User: The site on this target is awkward chemically. It is a helical surface where lysines and arginines lie near aspartates and glutamates, with many uncharged polar side chains and only small greasy patches between them. A binder has to match charges, satisfy polar groups and still bury something. The target is a DeoR family transcriptional regulator from Morganella, perhaps only one domain of it, and the binder is an antibody Fv.

Target sequence: MNPIKRKEYILDLLNQQGEVSVQDLADTLNVTSETIRRDLSILEKEGEIIKIHGGAKKKKRERKSDVEVKSVRSGVENG

Starting VH and VL: VH: QVQLQESGPGLVKPSETLSLTCTVSGGSISNGFYQYTWIRQSPGKGLEWIGHILYRWDAFYNPSLKSRLTISIDTSKTQFSLKLSSVTAADTAIYYCVRKDGPEREEIWGQGTMVTVSS VL: DIQMTQSPSSLSASVGDRVTITCQASQDVDIPSNWYQQKPGKAPKLLIYDTTKLATGVPSRFSGSGSGTDFTFTISSLQPEDIATYFCQHLFDGLMAFGGGTKVEIK

Here is the predicted structure of the unmutated complex.
Amino acid sequence: MNPIKRKEYILDLLNQQGEVSVQDLADTLNVTSETIRRDLSILEKEGEIIKIHGGAKKKKRERKSDVEVKSVRSGVENG
Amino acid sequence: QVQLQESGPGLVKPSETLSLTCTVSGGSISNGFYQYTWIRQSPGKGLEWIGHILYRWDAFYNPSLKSRLTISIDTSKTQFSLKLSSVTAADTAIYYCVRKDGPEREEIWGQGTMVTVSS
Amino acid sequence: DIQMTQSPSSLSASVGDRVTITCQASQDVDIPSNWYQQKPGKAPKLLIYDTTKLATGVPSRFSGSGSGTDFTFTISSLQPEDIATYFCQHLFDGLMAFGGGTKVEIK
């Protein structure tokens, strides 16, 4: 399996689930847990994910429009 | 309950394309952790993995079949499909569709459908 | 690609016998093996995954072991309902390969 495409799929699963385990990824992609751990280390160094014990979670995306939207919604959610 | 059912012609002429569809009822076809799989078994022989597809991603093919093989998902019909071109008598087999949940170690198999390649 | 050589192709044993089936991968891989049971007229059923682990509902008389290229499946005490063909499966780099199968019969 192409390592670049494998890492893209890991990111897609994180977008769907928010958090995935090393074992779940290994079982889904038919590769070793060691292979997944290497992929997650690379993705963390690239700033794409947050590594956690035994897995990874989605990195919160900072957007400039989020700041503007949050300001408006902060006024609404002030209750 | 989730059920898988293979459908397609039971007889295919040599050199034509074998086309099979697996209908998934009672469950999701949009789960990214499921492998939507085709496996075949020749009469009196062992099992052969044909390939599988992950939702919204690439298919994985047995290298011996890759040049003739396409696997796809149709989410609107809750189906996944197999096309095998240029068939010969060696492609005569029972074809199974399988949904594999790798994380949960659960597999759901269809009943199998016999496909004969003959004139 | 990976080829699996499974031995023996068939065997006969008495009820209560210990049965051993072996599977050899064509390459040294760190990816574990799976084992399937297929009873006559039925689809295969997963028995052993990750080389040693029992699938849900599988009796404890079934076991698996091995590493590298050499894997073993054992039935500790053969029962009449264990008449079946058994297959090893190896997963490698997103791909799958099955062994040729072992038909188990009762003497």

How does the starting design meet that surface?

Reply: Everything here, complexes and outcomes alike, is computed by a model and not measured, so real binding remains unknown. Residues are numbered sequentially along each chain. In the starting model, VH Arg56 and Asp58 form salt bridges with the target's Asp12 and Lys5, and VH Arg105 pairs with its Asp27. VH Phe33, Leu54, Trp57 and Phe60 supply packing. VL reaches the target's Met1 and Asn30 through its third CDR loop (CDR-L3), and Thr32 through Ile31 in CDR-L1.

User: Step 1 is VL Leu95Met, in CDR-L3. Would it be considered an affinity-maturing change?

Reply: No, predicted affinity stays about flat, so the working design is unchanged. Leu95 has no steady contact with the target, and Met95 only grazes the target's Asn30. Exchanging one hydrophobic side chain for another at the margin probably changes little.

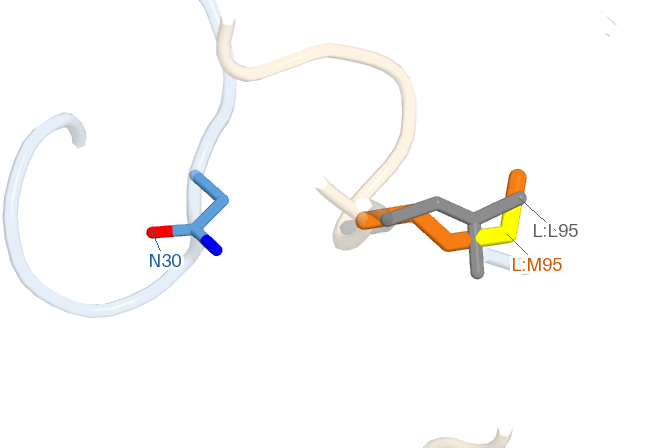
VL Leu95Met near the target's Asn30, with the old side chain in gray, the new one in orange and target residues in blue. Each close-up shows one of several predicted models, with close polar atoms joined by dashes; the description keeps to bonds found in a majority of the models.

User: Step 2 is VH Leu54Trp, in CDR-H2. How should the variant rank against the working design?

Reply: Below it, by prediction, so Leu54 stays. Leu54 packs against the target's Tyr9. With Trp54 the modelled complex is too uncertain to say what replaces that contact. The much larger ring system may simply be too bulky for the space leucine fills.

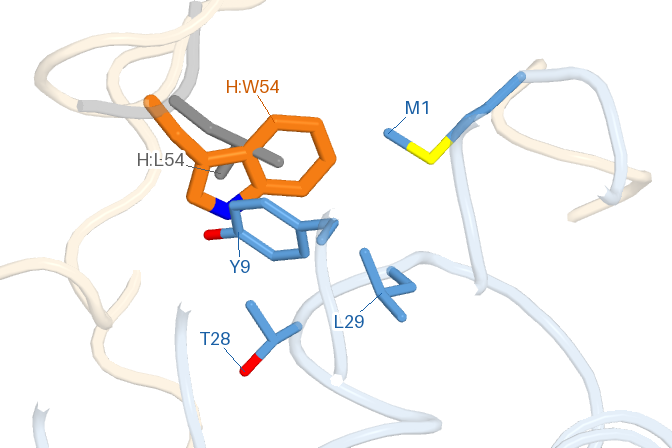
VH Leu54Trp beside the target's Met1, Tyr9, Thr28 and Leu29.

User: Step 3 is VL Gly94Val, in CDR-L3. Could it give the binder a tighter hold?

Reply: No, a looser hold is predicted, and Gly94 is kept. Gly94 makes a backbone-to-backbone hydrogen bond with the target's Asn30, and the valine model is not reliable enough to show whether it survives. Glycine has no side chain, so a branched one here may crowd that close backbone pairing.

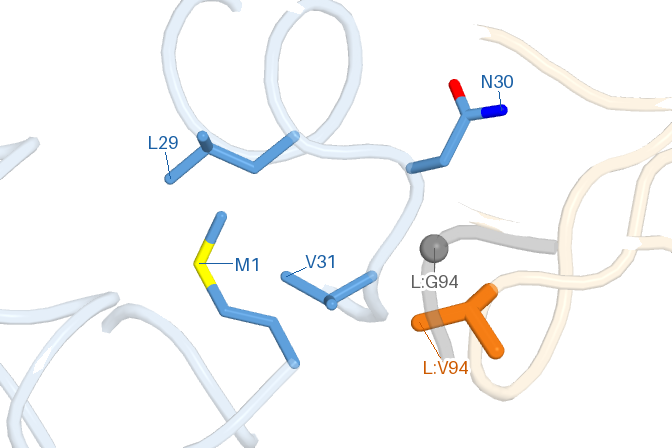
VL Gly94Val near the target's Met1, Leu29, Asn30 and Val31.

User: Step 4 is VL Ile31Gln, in CDR-L1. Is it likely to hurt the interaction with the target?

Reply: Yes, the prediction is that it hurts, so Ile31 remains. Ile31 packs against the target's Thr32, while the position of Gln31 cannot be modelled with confidence. Trading a greasy side chain for a polar one probably gives up some hydrophobic contact.

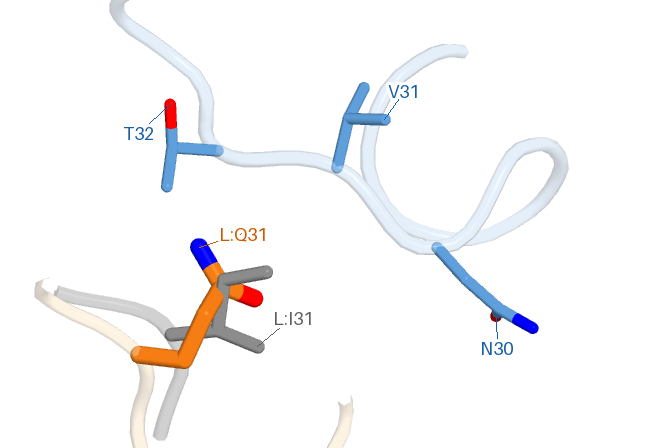
VL Ile31Gln, laid onto the earlier design's pose, with the target's Asn30, Val31 and Thr32.

User: Step 5 combines VH Leu54Phe + Asp58Glu, both in CDR-H2, with VL Asp93Ala + Gly94Lys in CDR-L3. Would this variant weaken the binder's grip?

Reply: Yes, a weaker grip is predicted, and none of the four is carried forward. The working design has Leu54 on the target's Tyr9, Asp58 in a salt bridge with its Lys5, and Asp93 and Gly94 hydrogen-bonded to its Met1 and Asn30. The new contacts can't be read reliably. Asp93Ala removes a side chain that bonds to Met1's backbone, which could contribute, but the four mutations can't be separated.

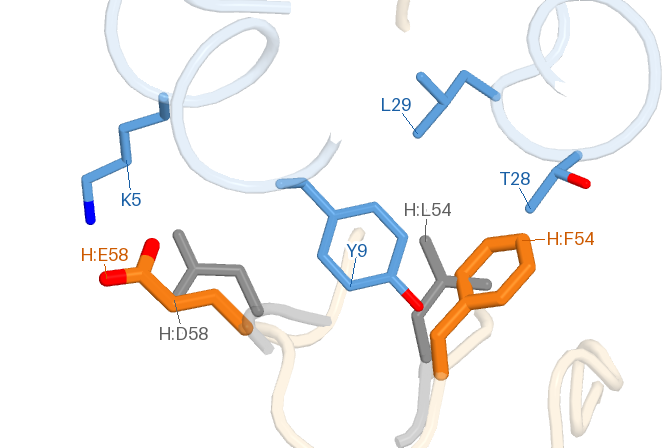
VH Leu54Phe and Asp58Glu, laid onto the earlier design's pose, with the target's Lys5, Tyr9, Thr28 and Leu29.

User: Step 6 changes four VH residues: Asn31Ser + Gly32Leu + Phe33Tyr in CDR-H1, and Pro103His in CDR-H3. Is the interaction likely to be reinforced?

Reply: Yes, it is predicted to be reinforced, and all four mutations enter the working design. Leu32 keeps the backbone hydrogen bond to the target's Tyr9 that Gly32 made, and adds packing on Tyr9, Asp12, Leu13 and Gln16. Tyr33 still packs on Leu13 and Gln17, exchanging Thr28 for Asp24. His103 adds a hydrogen bond to Asp24 where Pro103 only packed, and Ser31 just grazes Gln16. The pose also shifts, and VH Arg105 gains a salt bridge with Asp24. Extra hydrophobic surface at position 32 is a plausible contributor, though the credit belongs to the group.

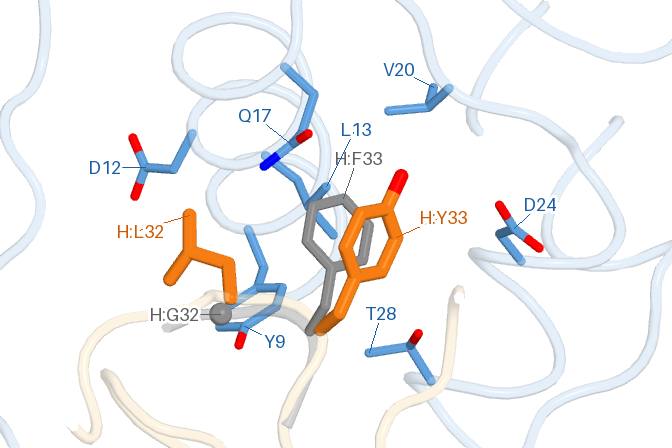
VH Gly32Leu and Phe33Tyr, with the old binder laid onto the new pose, among the target's Tyr9, Asp12, Leu13, Gln17, Val20, Asp24 and Thr28.

User: Step 7 is VL Pro32Thr, in CDR-L1, made on that updated design. Is it an affinity-maturing change?

Reply: Yes, it is predicted to mature affinity, so Thr32 is carried forward. Thr32 itself only brushes the target's Val31 and Thr32, where Pro32 had no steady contact. The larger gains are nearby: VL Asp30 forms a salt bridge with the target's Arg38, and VL Tyr49 and Asp50 pack on its Gln23. Losing a rigid proline may let the loop settle differently.

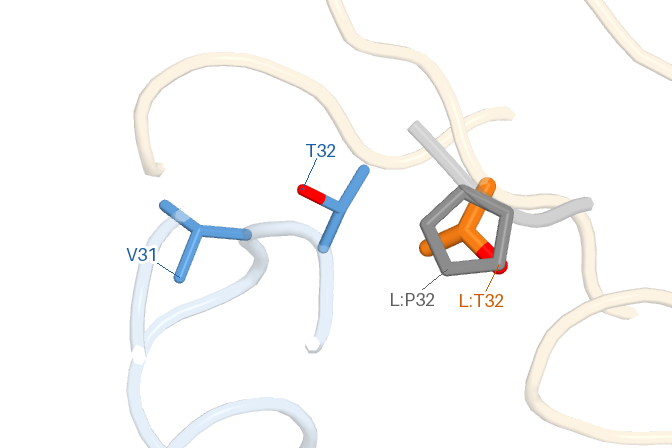
VL Pro32Thr, with the old binder laid onto the new pose, near the target's Val31 and Thr32.

User: Step 8 joins VH Ser31Asn + Arg56Ile, in CDR-H1 and CDR-H2, with VL Tyr49Asp in the framework and Phe92Lys in CDR-L3. Where does it rank?

Reply: Below the working design, by prediction, so all four are dropped. Arg56 had a salt bridge with the target's Asp12, and Ile56 only skims Asp12 and Tyr9. Tyr49 packed on Gln23, whereas Asp49 sits close to the target's Asp27, a like charge. Asn31 loses a faint touch on Gln16, and Lys92 grazes Asn30 much as Phe92 did. The charge changes are the likeliest cause, but the step cannot isolate them.

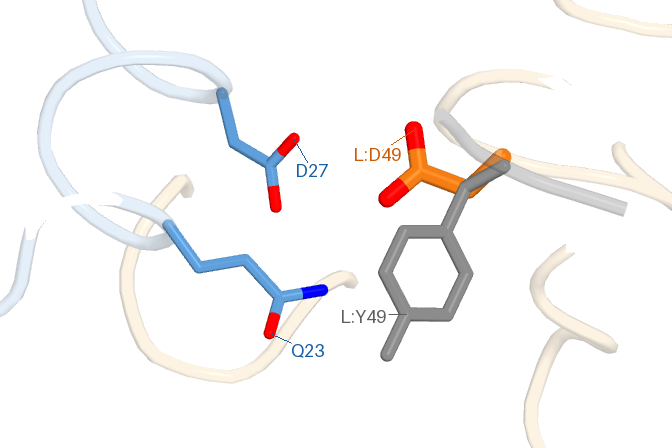
VL Tyr49Asp near the target's Gln23 and Asp27.

User: Step 9 combines VH Leu32Ser in CDR-H1, VH Asp58Val + Phe60Tyr in CDR-H2, and VL Leu91Tyr in CDR-L3. Could it tighten the hold?

Reply: No, a much looser hold is predicted, and the working design stands. Leu32 packs across the target's Tyr9, Asp12, Leu13 and Gln16; Asp58 pairs with Lys5; Phe60 packs on Met1; and VL Leu91 packs on Asn30. What the replacements do is too uncertain to describe. Serine offers little hydrophobic surface and valine cannot pair with a lysine, so both could contribute, with no way to divide the blame.

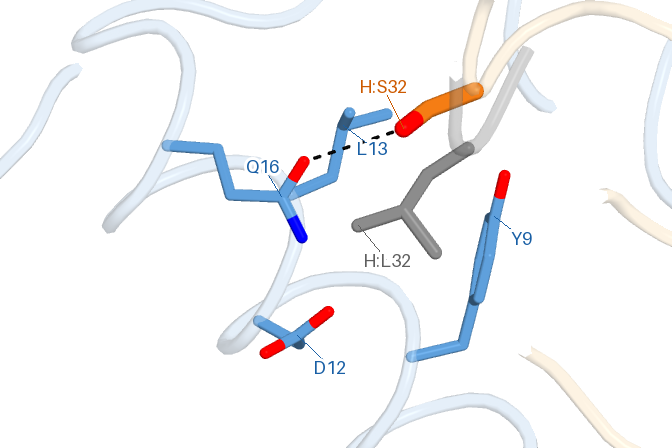
VH Leu32Ser near the target's Tyr9, Asp12, Leu13 and Gln16.

User: Step 10 is VH Arg105His, in CDR-H3. Is it likely to hurt the interaction?

Reply: No, it is predicted to help, and His105 joins the working design. Arg105 packed on the target's Gln23 and formed salt bridges with Asp24 and Asp27. His105 hydrogen-bonds to all three and packs on them too. Elsewhere, VH Leu54 gains packing on Thr28, the backbone of VH Tyr55 bonds to Tyr9, and VH Lys100 bonds to the backbone of Asp27. In exchange, VH Tyr33 loses Asp24, while VL Asp50 and Lys53 lose contacts with Gln23. A smaller ring that can also hydrogen-bond may suit this polar patch better than a long charged chain.

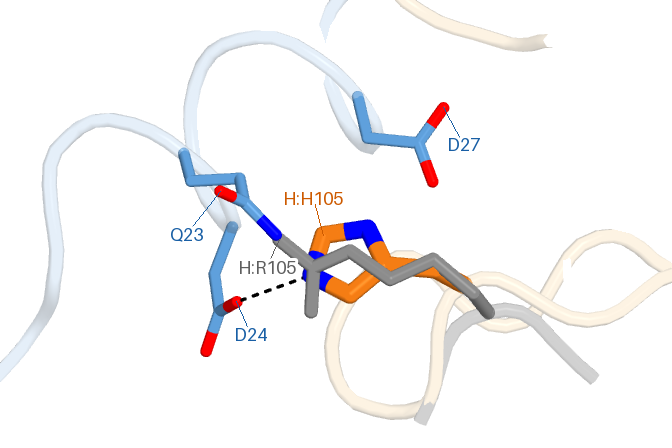
VH Arg105His among the target's Gln23, Asp24 and Asp27.

User: Step 11 tries VL Leu95Met again, now on the updated design. Would it weaken the grip?

Reply: No, binding is predicted to hold about steady, so Leu95 stays. Both leucine and methionine merely graze the target's Asn30 here. As before, two hydrophobic side chains at the edge look interchangeable.

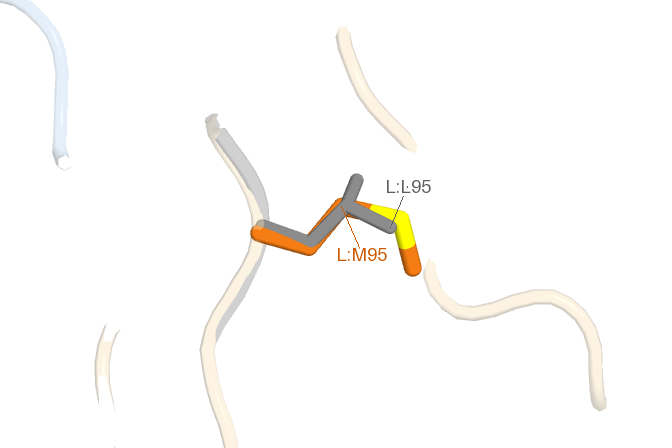
VL Leu95Met in the updated design, with no target residue close enough to be drawn.

User: Step 12 is VH Ser30Asn, in CDR-H1. Is the interaction likely to be reinforced?

Reply: No, it is predicted to be left much as it is, and Ser30 is kept. Neither residue has a steady contact with the target. One small polar side chain replaces another away from the interface, so little change is expected.

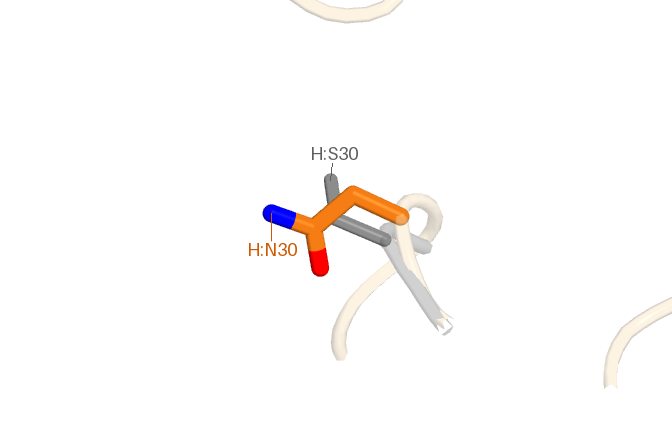
VH Ser30Asn, with no target residue close enough to be drawn.

User: Step 13 changes VH Tyr33His in CDR-H1 together with Lys100Gln + Gly102His + His103Tyr in CDR-H3. Would that mature affinity?

Reply: No, it is predicted to erode affinity severely, and nothing is carried forward. Tyr33 packs on the target's Leu13 and Gln17, Lys100 has a salt bridge with Asp27 and a hydrogen bond to Asn30, and His103 bonds to Asp24. Gly102 makes only light contacts. The variant's own contacts can't be trusted. Neutral glutamine cannot replace lysine's charge, which may matter, but four mutations changed together.

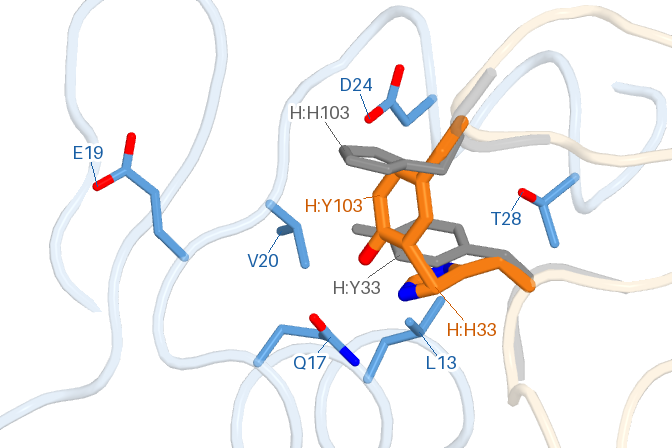
VH Tyr33His and His103Tyr, laid onto the earlier design's pose, with the target's Leu13, Gln17, Glu19, Val20, Asp24 and Thr28.

User: Step 14 is VL Ile31Val, in CDR-L1. How does it rank?

Reply: About level with the working design, by prediction, so Ile31 stays. Both side chains now touch the target's Thr32 only lightly. VH Trp57 gains packing on Met1, while the backbone bond from VH Tyr55 to Tyr9 disappears. Valine is slightly smaller but still hydrophobic, which probably explains the small effect.

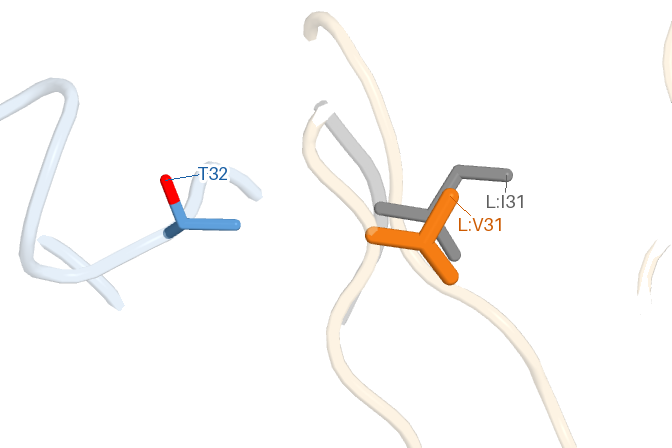
VL Ile31Val near the target's Thr32.

User: Step 15 joins VH Tyr33Asp + Asp58Glu, in CDR-H1 and CDR-H2, with VL Asp50Glu in CDR-L2 and Leu91His in CDR-L3. Could it give a tighter hold?

Reply: No, the hold is predicted to be far looser, and all four are left out. Tyr33 packs on the target's Leu13 and Gln17, Asp58 pairs with Lys5, and VL Leu91 packs on Asn30, while VL Asp50 only skims Ser33. No replacement contact can be placed confidently. Tyr33Asp swaps an aromatic ring for a small charge beside a leucine, a likely contributor that this step cannot prove.

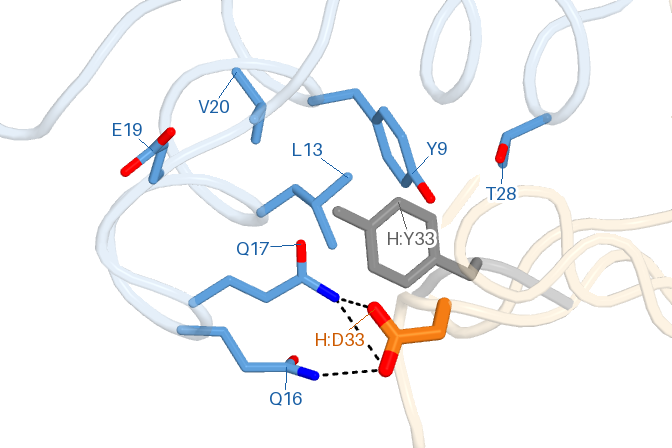
VH Tyr33Asp near the target's Tyr9, Leu13, Gln16, Gln17, Glu19, Val20 and Thr28.

User: Step 16 is VH Gln35Tyr, in CDR-H1. Is it likely to hurt the interaction?

Reply: Yes, severe harm is predicted, and Gln35 stays. Its side chain hydrogen-bonds to the backbone of the target's Thr28 and to Asn30. The tyrosine model is too uncertain to show what follows. A bulky ring probably cannot reproduce both bonds in the same space.

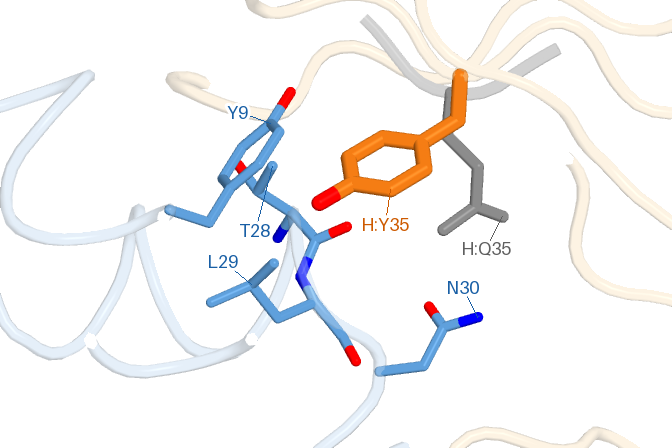
VH Gln35Tyr, laid onto the earlier design's pose, with the target's Tyr9, Thr28, Leu29 and Asn30.

User: Step 17 is VL Asp30Trp, in CDR-L1. Would it weaken the grip?

Reply: Yes, much weaker binding is predicted, so Asp30 is retained. Asp30 hydrogen-bonds to the target's Thr35 and forms a salt bridge with Arg38; Trp30 has no steady contact. Contacts from VH Leu54, Tyr55 and Lys100 to Thr28, Tyr9 and Asp27 are lost as well. Tryptophan carries no negative charge to answer the arginine, the simplest explanation.

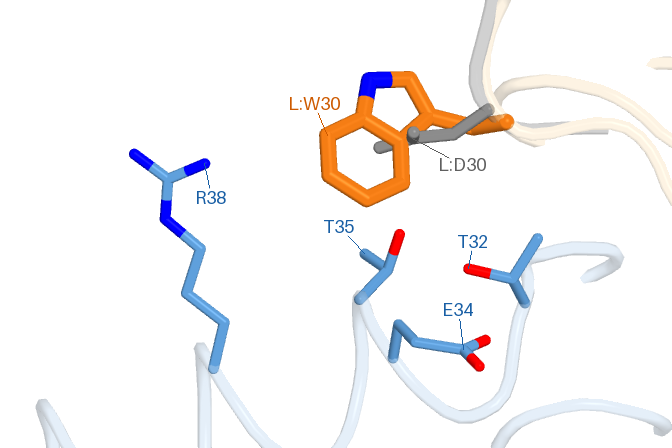
VL Asp30Trp near the target's Thr32, Glu34, Thr35 and Arg38.

User: Step 18 returns to VL Gly94Val, in CDR-L3, on the current working design. Is the interaction likely to be reinforced?

Reply: No, it is predicted to be badly undermined, and Gly94 remains. The backbone pairing with the target's Asn30 is lost, the pose shifts, and Val94 only brushes Arg37, Arg38 and Ser41. VL Asp30 also loses its bond to Thr35. As in the earlier test, an added side chain probably obstructs the close approach glycine allows.

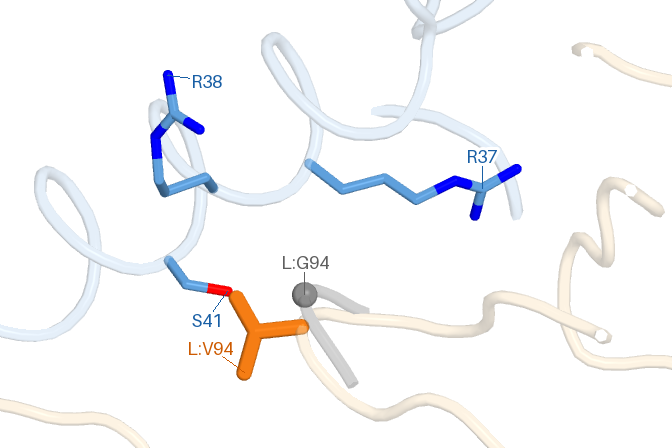
VL Gly94Val, with the old binder laid onto the new pose, near the target's Arg37, Arg38 and Ser41.

User: Which design stands at the end, and what does this target want from a binder?

Reply: The best design is the one from step 10, carrying VH Asn31Ser + Gly32Leu + Phe33Tyr + Pro103His + Arg105His and VL Pro32Thr. It is predicted to bind far better than the start.

Final VH and VL: VH: QVQLQESGPGLVKPSETLSLTCTVSGGSISSLYYQYTWIRQSPGKGLEWIGHILYRWDAFYNPSLKSRLTISIDTSKTQFSLKLSSVTAADTAIYYCVRKDGHEHEEIWGQGTMVTVSS VL: DIQMTQSPSSLSASVGDRVTITCQASQDVDITSNWYQQKPGKAPKLLIYDTTKLATGVPSRFSGSGSGTDFTFTISSLQPEDIATYFCQHLFDGLMAFGGGTKVEIK

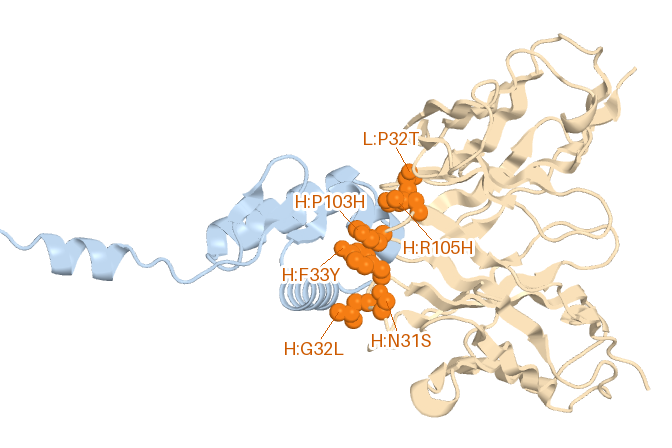
The whole final complex, with the target in pale blue, the binder in pale orange and the side chains that differ from the start as orange spheres.

User: And the lessons, position by position?

Reply: The clearest come from mutations tested alone. The predictions favor glycine at VL 94, where valine fails twice beside the target's Asn30. They favor glutamine at VH 35 for its bonds to Thr28 and Asn30, an acid at VL 30 to answer Arg38, and leucine over tryptophan at VH 54. Histidine beats arginine at VH 105 against Gln23, Asp24 and Asp27, and threonine beats proline at VL 32. VL 31 should stay hydrophobic, since valine matches isoleucine but glutamine does not.

Other lessons are less certain because mutations came together. The predictions are consistent with a hydrophobic residue at VH 32, tyrosine at VH 33, aspartate at VH 58 facing Lys5, lysine at VH 100 facing Asp27, histidine at VH 103 near Asp24, and leucine at VL 91 on Asn30. VL 95 and VH 30 appear tolerant of the swaps tried.

What to avoid, on these predictions, is bulk where the backbones meet, loss of a charge that has a partner, and, more tentatively, a negative charge near the target's aspartates.